Researcher: The target is the ribonuclease P protein subunit p14-like from Centruroides: MEFLEEASPYKDKEFCYLDVFLEFDRNYENEIDENHFKCIVVQALQQMFGIVGSAIDIDVLKYREEDRRAFLRCPGKKVEKVRIALTIFSSYENVNCCFRINKVTPDLTSLSKNT

The starting nanobody, numbered sequentially rather than by an antibody scheme, is: QVQLQESGGGLVAAGGSLRLSCAASGNISEIVAAGWYRQAPGKERELVASISLEGVTNYADSVKGRFTISRDNAKNTVYLAMASLKPEDTAVYYCAALDLSSITFGMNLGTDFAYWGQGTQVTVSS

Backbone model:
């Protein structure tokens, strides 16, 4: 746990931001709204790191339901835990899925403006 | 709805200094970026300076080294300290801001502002 915080490239930054997509291998038939998306992110953290992971403060700054894209904010010292948990997360409700991480940055204004 | 109010403009002699303030009020979520623009008569509005939540600043080449943008997050206020003023700095100065709730995908988060002030006149006499 402390090793991943020390390994964080942004450990001295208050926040770090992630641009991510949640993708499924096949059509996932249920809608995933913003609150549901956050729950999935927390579930990924809990699966990887247990109660310590689920306690990481994650904000969903913006969410687009049609392609399940989000801008996330987390503490800078926690970003490696978040990145690993999202990378390893591979199944939701018995459907294969993955998070695709487009960008990780300590500066919100440097996030991609792609549609 | 966020309201931006500029203050601190006025008439100043060349070589003088002014400090502009921009106070944000209303239903404010976190301000993630702010900037100052100016527009002289017959010219296009131009970005003078911008600052992010994290303190990253950008300046127009024409003001670099003379102007300093800063912010006080506790007061939701953005400042522009202007030193060594020249007659060509004469313009209406506008405050602009982007708050957290106004972010959209496809937006240039450093330059696409959601809220604008009414402007304050700065006049630099020779």
């Amino acid at each position: 746990m402390e090793f991943l915080e020390e390994a964080s490239p942004y450990k001295d930054k208050e926040f770090c931001y992630l641009d991510v997509f949640l993708e499924f291998d096949r059509n996932y038939e249920n809608e995933i709204d913003e609150n549901h998306f956050k729950c999935i992110v927390v579930q990924a953290l809990q699966q990887m790191f247990g109660i310590v992971g689920s306690a990481i403060d994650i904000d969903v700054l913006k969410y687009r339901e049609e392609d399940r894209r989000a801008f996330l904010r987390c503490p800078g010292k926690k970003v490696e835990k978040v990145r690993i948990a999202l990378t390893i997360f591979s199944s939701y409700e018995n459907v294969n899925c993955c998070f695709r991480i487009n960008k990780v940055t300590p500066d919100l204004t440097s996030l991609s403006k792609n549609t | 709805q966020v309201q931006l109010q500029e203050s601190g403009g006025g008439l100043v002699a060349a070589g003088g200094s002014l400090r502009l303030s921009c106070a944000a009020s209303g239903n404010i979520s976190e301000i993630v970026a702010a900037g100052w623009y100016r527009q002289a008569p017959g010219k296009e509005r131009e970005l003078v300076a911008s600052i992010s939540l994290e303190g990253v600043t950008n300046y127009a080449d024409s003001v670099k080294g003379r102007f300093t943008i800063s912010r006080d997050n506790a007061k939701n206020t953005v400042y522009l300290a202007m030193a060594s003023l020249k007659p060509e700095d004469t313009a209406v100065y506008y405050c602009a801001a982007l708050d957290l709730s106004s972010i959209t995908f496809g937006m240039n988060l450093g330059t696409d502002f959601a809220y604008w002030g009414q402007g304050t006149q700065v006049t630099v006499s020779s």

Where do they meet?

Modeller: The nanobody's CDR3 lies across target strands, with its Phe105 against target residues 62–64 and 69–71. CDR1 reaches target Arg73 and Leu108, and CDR2 meets target Tyr17 and Asp107. All structures and outcomes here are computed, by comparing predicted interfaces, and none is measured.

Researcher: What does the first round, Thr104→Glu + Asn108→Asp + Gly110→Ala, do to the nanobody?

Modeller: Predicted binding is stronger, making this the running best. Thr104 only grazes target Lys62, whereas Glu104 forms a salt bridge with it. The other two positions stay peripheral. The charge pairing plausibly helps, though hydrogen bonds also shift elsewhere and no replacement is isolated.

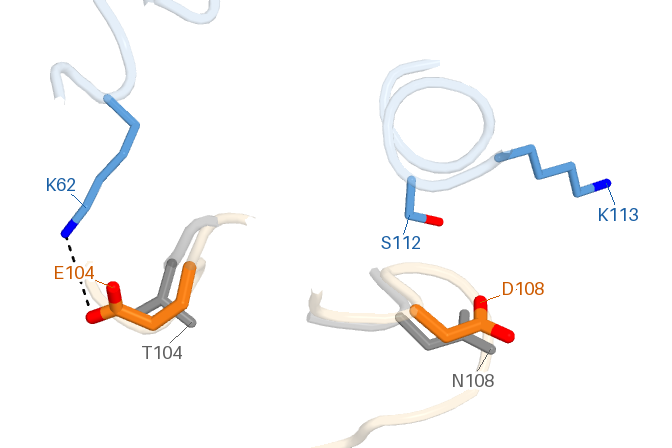
Thr104→Glu and Asn108→Asp near Lys62, Ser112 and Lys113, with old side chains gray, new ones orange and target residues blue. Throughout, dashed lines are the polar contacts of just the one model drawn; the text goes by what most predictions agree on, which may be fewer bonds.

Researcher: Next, Glu104→Lys + Phe105→Ile + Met107→Leu?

Modeller: Predicted binding is far weaker, with no reliable placement of the nanobody. Lys104 would put like charge beside target Lys62, and Ile105 lacks the broad aromatic ring. Any of the three could be responsible.

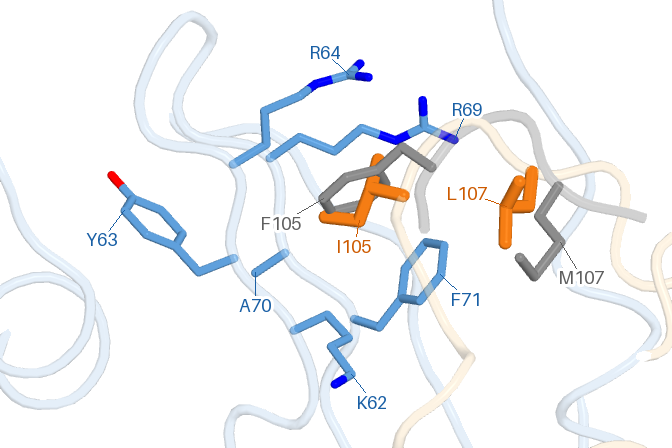
Phe105→Ile and Met107→Leu, with target Lys62, Tyr63, Arg64 and Phe71.

Researcher: And Ser52→His + Phe105→Tyr + Ala110→Ser?

Modeller: Expected binding falls sharply, and no dependable complex emerges. In the running best, Ser52 hydrogen-bonds to target Asp107. Histidine may be too bulky there, or tyrosine's hydroxyl may not fit where Phe105 sits.

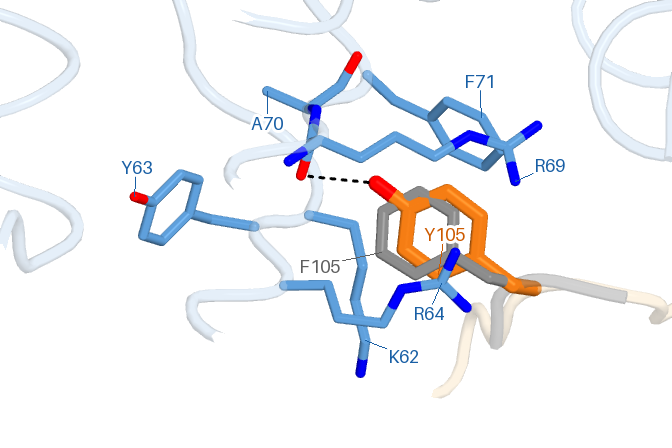
Phe105→Tyr, with target Lys62, Arg64, Arg69 and Phe71.

Researcher: What about Ile103→Leu + Leu109→Ile + Ala110→Val?

Modeller: This gives weaker predicted binding. Leu103 trades packing against target Lys62 for a backbone hydrogen bond to it and contact with target Phe71. Val110 rests against target Thr109. The backbone bond to target Ser112 passes from nanobody position 109 to Met107, and Ser52 loses its hydrogen bond. These mixed changes point to no single cause.

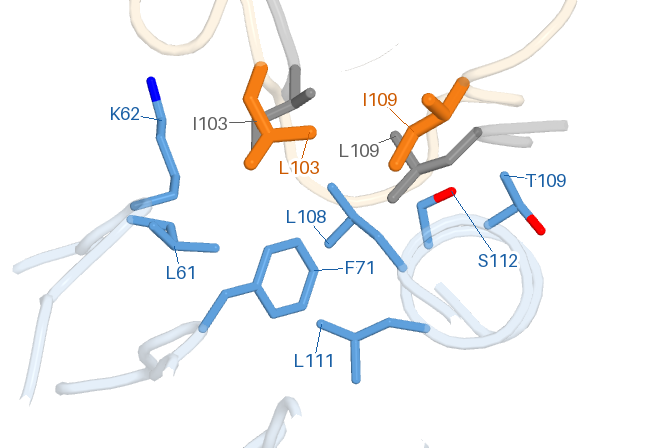
Leu109→Ile and Ile103→Leu, with target Lys62, Phe71, Leu108 and Ser112.

Researcher: Phe105→Val alone?

Modeller: Predicted binding weakens greatly, leaving the pose uncertain. This isolates Phe105, whose ring touches target Lys62, Tyr63, Arg64, Arg69, Ala70 and Phe71. Valine is hydrophobic too, but presumably too small to span that patch.

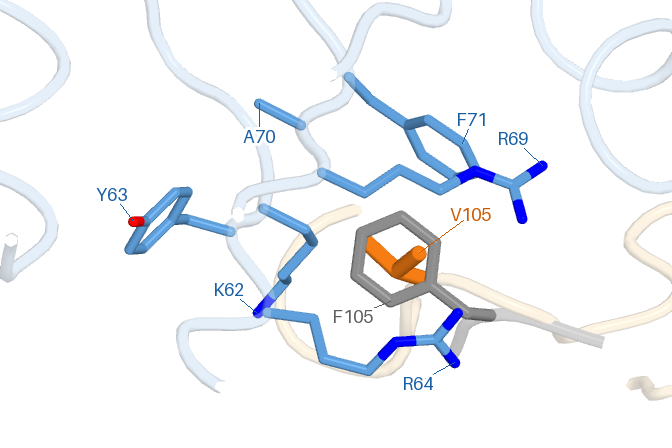
Phe105→Val, with target Lys62, Tyr63, Arg64, Arg69, Ala70 and Phe71.

Researcher: How does Glu54→Asp + Leu100→Phe + Asp108→Asn fare?

Modeller: It is predicted to bind more weakly. The shorter Asp54 keeps hydrogen bonds to target Tyr17 and the target Leu108 backbone, but stops packing against target Pro106 and Asp107. Phe100 touches target Leu108 as well as Leu61, so added contact is no guarantee of a gain.

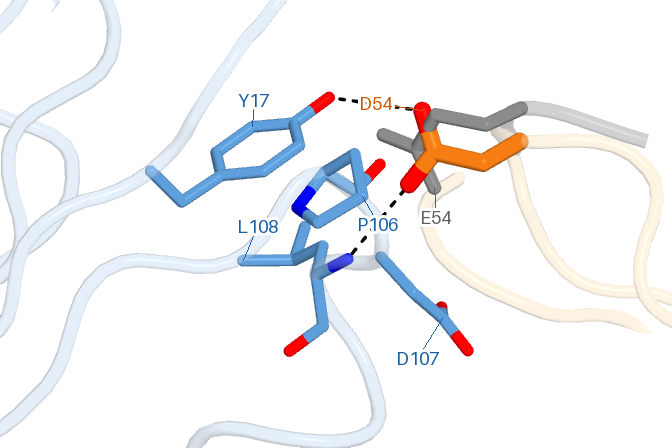
Glu54→Asp, with target Tyr17, Pro106, Asp107 and Leu108.

Researcher: Glu30→Tyr?

Modeller: Modelled binding is weaker. The salt bridge from this CDR1 position to target Arg73 becomes a hydrogen bond, suggesting that the arginine prefers a charged partner.

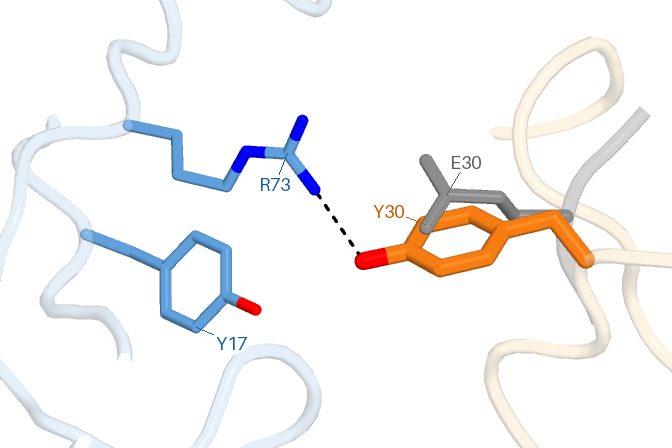
Glu30→Tyr, with target Tyr17 and Arg73.

Researcher: And Ile31→Leu + Glu54→Asp + Ser101→Asp?

Modeller: Predicted binding strengthens, and all three carry forward into the running best. Asp54 makes the same contacts as in round six, so that round's loss probably involves its companions. Ile103 regains a backbone hydrogen bond to target Lys62, while Ser52 loses its bond to target Asp107. Nanobody positions 31 and 101 make no lasting contact before or after, so the gain is hard to explain.

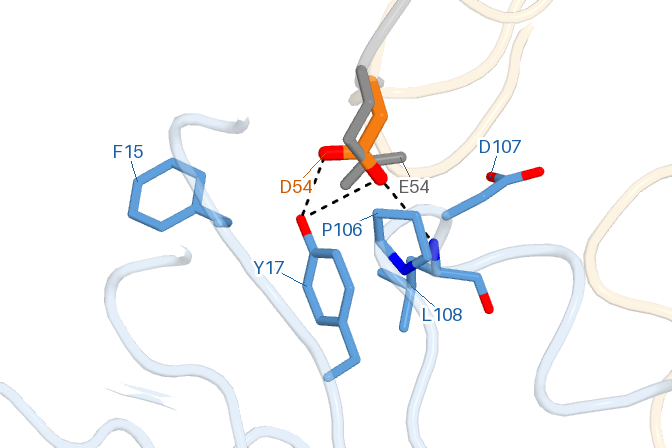
Glu54→Asp, with target Phe15, Tyr17, Asp107 and Leu108.

Researcher: What happens with Val56→Gly + Ile103→Phe + Phe105→Leu?

Modeller: Much weaker binding is predicted, without a trustworthy pose. Glycine removes the side chain that meets target Asp107, Phe103 adds bulk beside target Leu61 and Lys62, and Leu105 lacks the ring. Their effects cannot be separated.

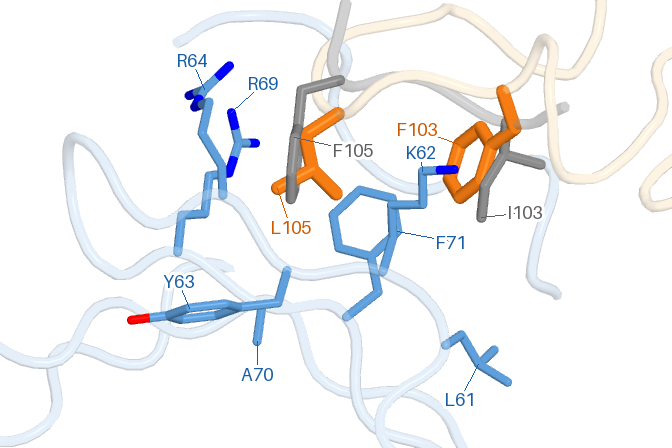
Phe105→Leu and Ile103→Phe, with target Leu61, Lys62, Arg64 and Phe71.

Researcher: Met107→Ala?

Modeller: Predicted binding drops steeply, and the nanobody finds no convincing position. Met107 only brushes target Ser112, so its contacts don't explain this. It may support the shape of CDR3.

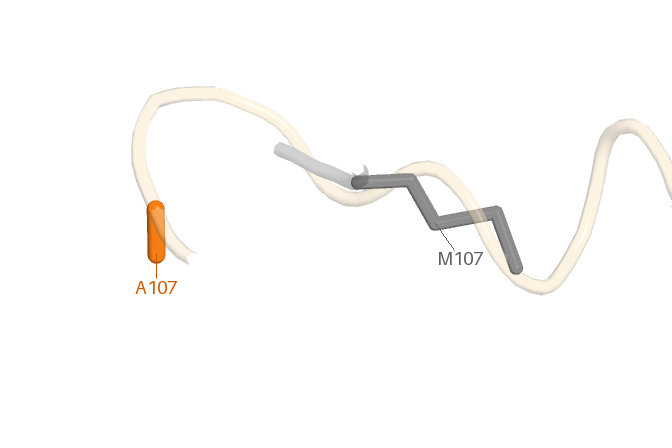
Met107→Ala laid onto the earlier design's pose, with no target residue near enough to draw.

Researcher: Leu100→Tyr?

Modeller: The prediction is far weaker binding. Tyr100 keeps contact with target Leu61 and adds Leu108, but Asp54 loses both its hydrogen bond and its packing with target Tyr17. The larger side chain may disturb how the nanobody sits. Phenylalanine here also belongs to a design with weaker predicted binding.

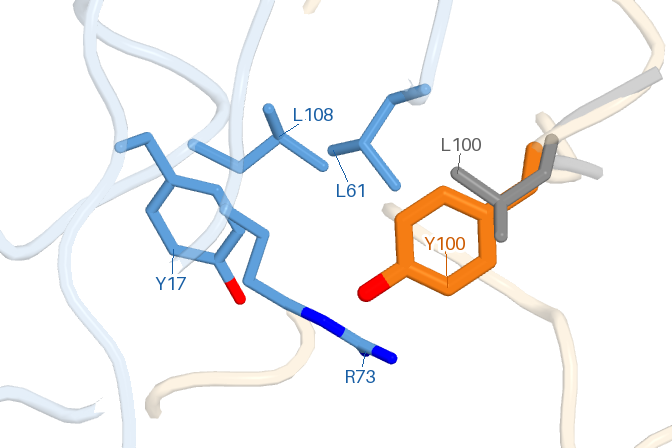
Leu100→Tyr, with target Tyr17, Leu61, Arg73 and Leu108.

Researcher: Ala33→Asn?

Modeller: Stronger predicted binding makes this the running best. Alanine scarcely reaches target Thr109, while asparagine settles against it. The longer polar side chain probably fills a gap beside that helix residue, outweighing Ile103's lost contact with target Leu61.

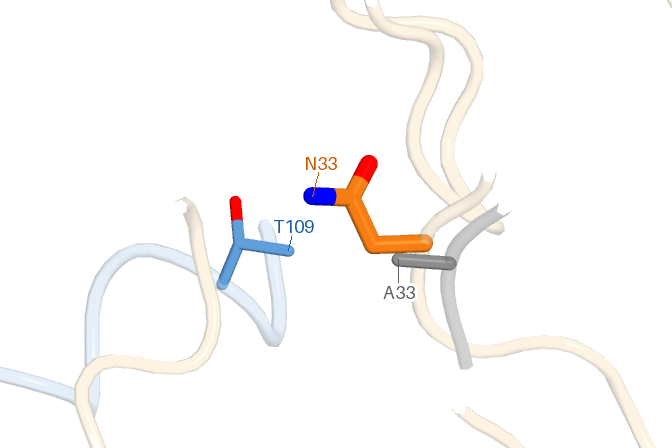
Ala33→Asn, with target Thr109.

Researcher: Now Val32→Ile + Asp54→Ile + Leu109→Tyr?

Modeller: Expected binding is much weaker. Ile32 still meets target Leu108, and Tyr109 exchanges target Ser112 for Phe71 and Leu111. Ile54 removes the like charge near target Asp107, but its side chain cannot hydrogen-bond, and the bonds to target Tyr17 and the Leu108 backbone disappear. That is a plausible cost, though not isolated.

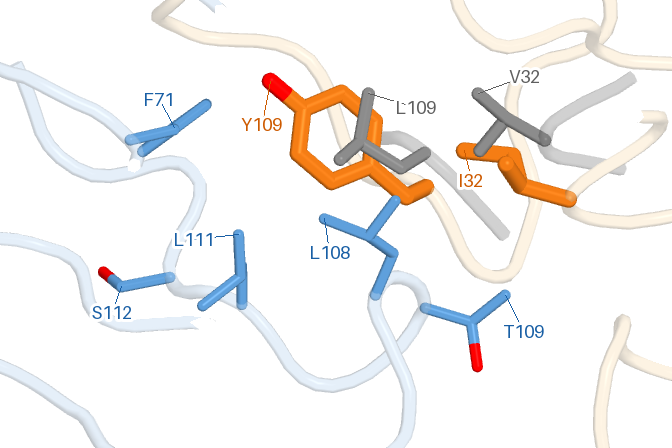
Leu109→Tyr and Val32→Ile, with target Phe71, Leu108, Leu111 and Ser112.

Researcher: Asp54→Glu + Leu98→His + Ala110→Leu?

Modeller: These greatly weaken predicted binding. Glu54 keeps the hydrogen bond to target Tyr17 but loses the one to the target Leu108 backbone. Leu110 now touches target Thr109 while Asn33 no longer does, perhaps through crowding. Nanobody position 98 has no stable contact either way.

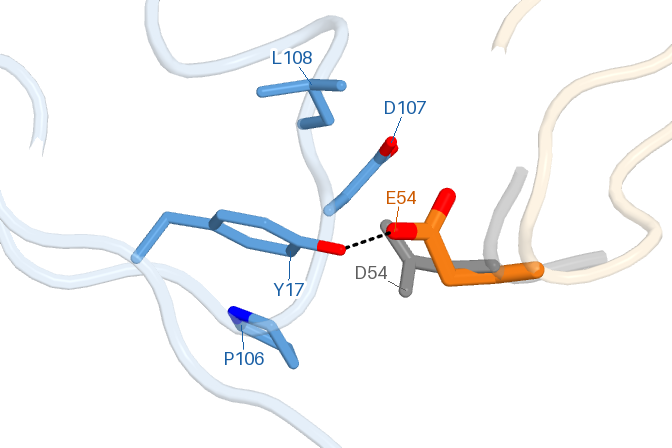
Asp54→Glu, with target Tyr17, Pro106, Asp107 and Leu108.

Researcher: What of Asp54→Ile + Ile103→Asp + Phe105→Ile?

Modeller: Predicted binding is far weaker, and the pose is unresolved. Asp54's hydrogen-bonding group, Ile103's hydrophobic contact with target Lys62 and Phe105's ring all go at once, so any could matter.

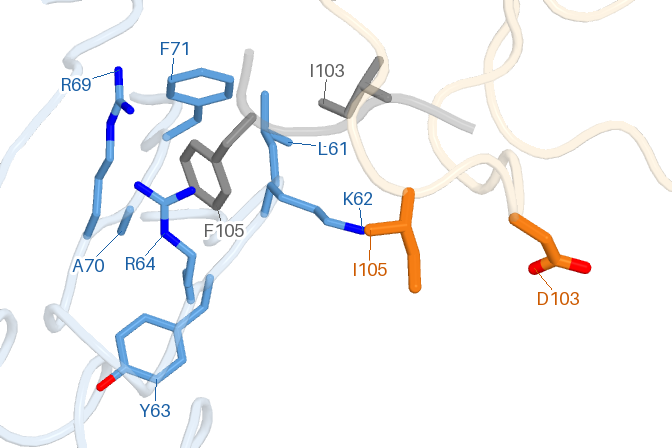
Phe105→Ile and Ile103→Asp laid onto the earlier design's pose, with target Leu61, Lys62, Arg64 and Phe71.

Researcher: Ile103→Leu + Glu104→Ser + Ala110→Pro?

Modeller: Modelled binding falls a long way, with no credible arrangement of the pair. Serine cannot keep the salt bridge to target Lys62, and proline may distort the CDR3 backbone.

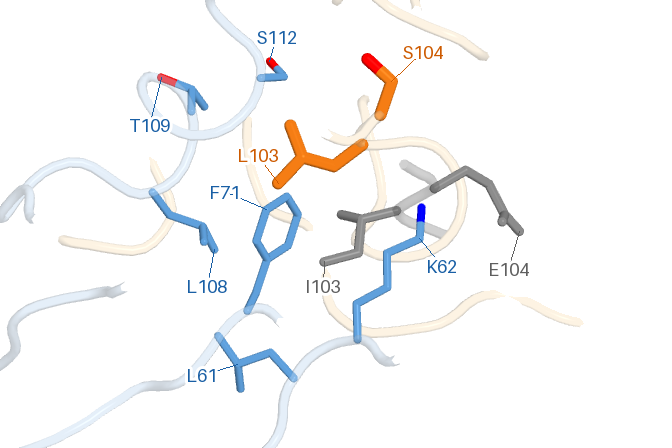
Ile103→Leu and Glu104→Ser, with target Leu61, Lys62 and Phe71.

Researcher: Glu30→Pro + Glu104→Tyr + Leu109→Thr?

Modeller: The result is much weaker predicted binding and no settled pose. Both acids that pair with target Arg73 and Lys62 are gone, and threonine offers less hydrophobic surface to the helix around target Leu108. Each probably contributes.

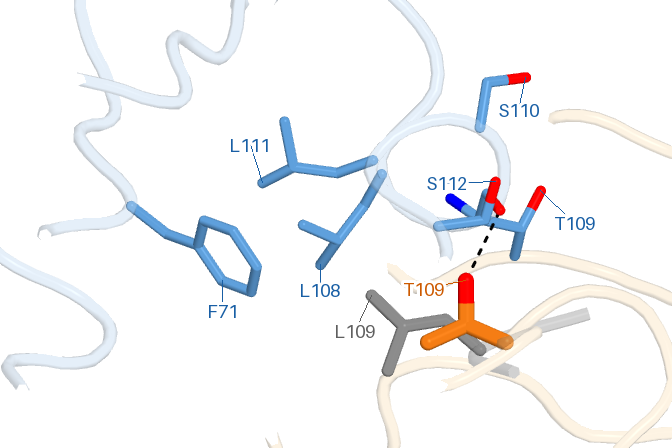
Leu109→Thr, with target Phe71, Leu108, Thr109 and Ser112.

Researcher: And Asp54→Asn + Phe105→Tyr + Gly106→Asn?

Modeller: Binding is predicted to be far weaker, with the placement in doubt. Tyr105 again accompanies a lost pose, though never alone. Asn54 drops a charge, and replacing Gly106, which just skims target Asn114, may restrict the loop.

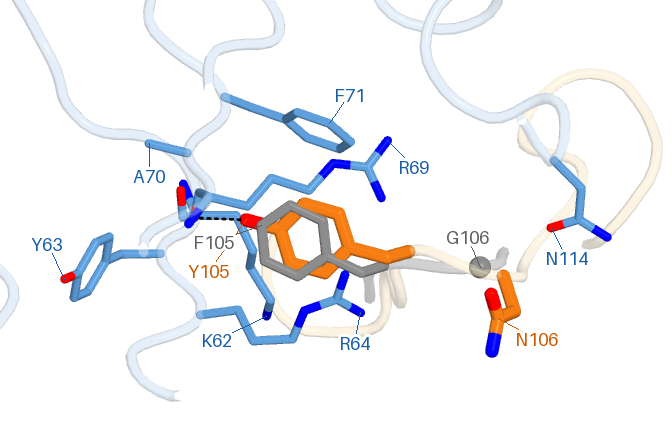
Phe105→Tyr and Gly106→Asn, with target Lys62, Arg64, Phe71 and Asn114.

Researcher: Which design comes out best overall?

Modeller: The one from round twelve, carrying Ile31→Leu + Ala33→Asn + Glu54→Asp + Ser101→Asp + Thr104→Glu + Asn108→Asp + Gly110→Ala. Its predicted binding is far stronger than the start's, with moderate confidence in the interface.

Its sequence is: QVQLQESGGGLVAAGGSLRLSCAASGNISELVNAGWYRQAPGKERELVASISLDGVTNYADSVKGRFTISRDNAKNTVYLAMASLKPEDTAVYYCAALDLDSIEFGMDLATDFAYWGQGTQVTVSS

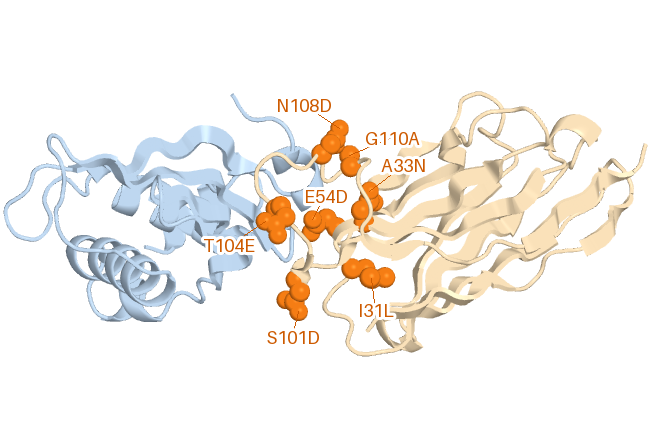
The final complex, with the target pale blue, the nanobody pale orange and side chains that differ from the start as orange spheres.

Researcher: So what does this target want from a binder?

Modeller: The predictions favor phenylalanine at nanobody position 105, spread across the target strands, and acids at 30 and 104 facing target Arg73 and Lys62. They favor a hydrogen-bonding acid at 54 beside target Tyr17, despite nearby Asp107, and asparagine at 33 against target Thr109. Aliphatic side chains complete the interface: Val32 and Leu109 on the target helix, Val56 on target Asp107, Leu100 on target Leu61 and Ile103 on target Lys62. Met107 is worth keeping despite its scant contact.

They argue against shrinking nanobody residues 105 or 107, putting aromatic bulk at 100, or giving up either salt bridge. Bulk at 110 and a hydrophobic residue at 54 also look unfavorable, though that evidence comes only from combined replacements.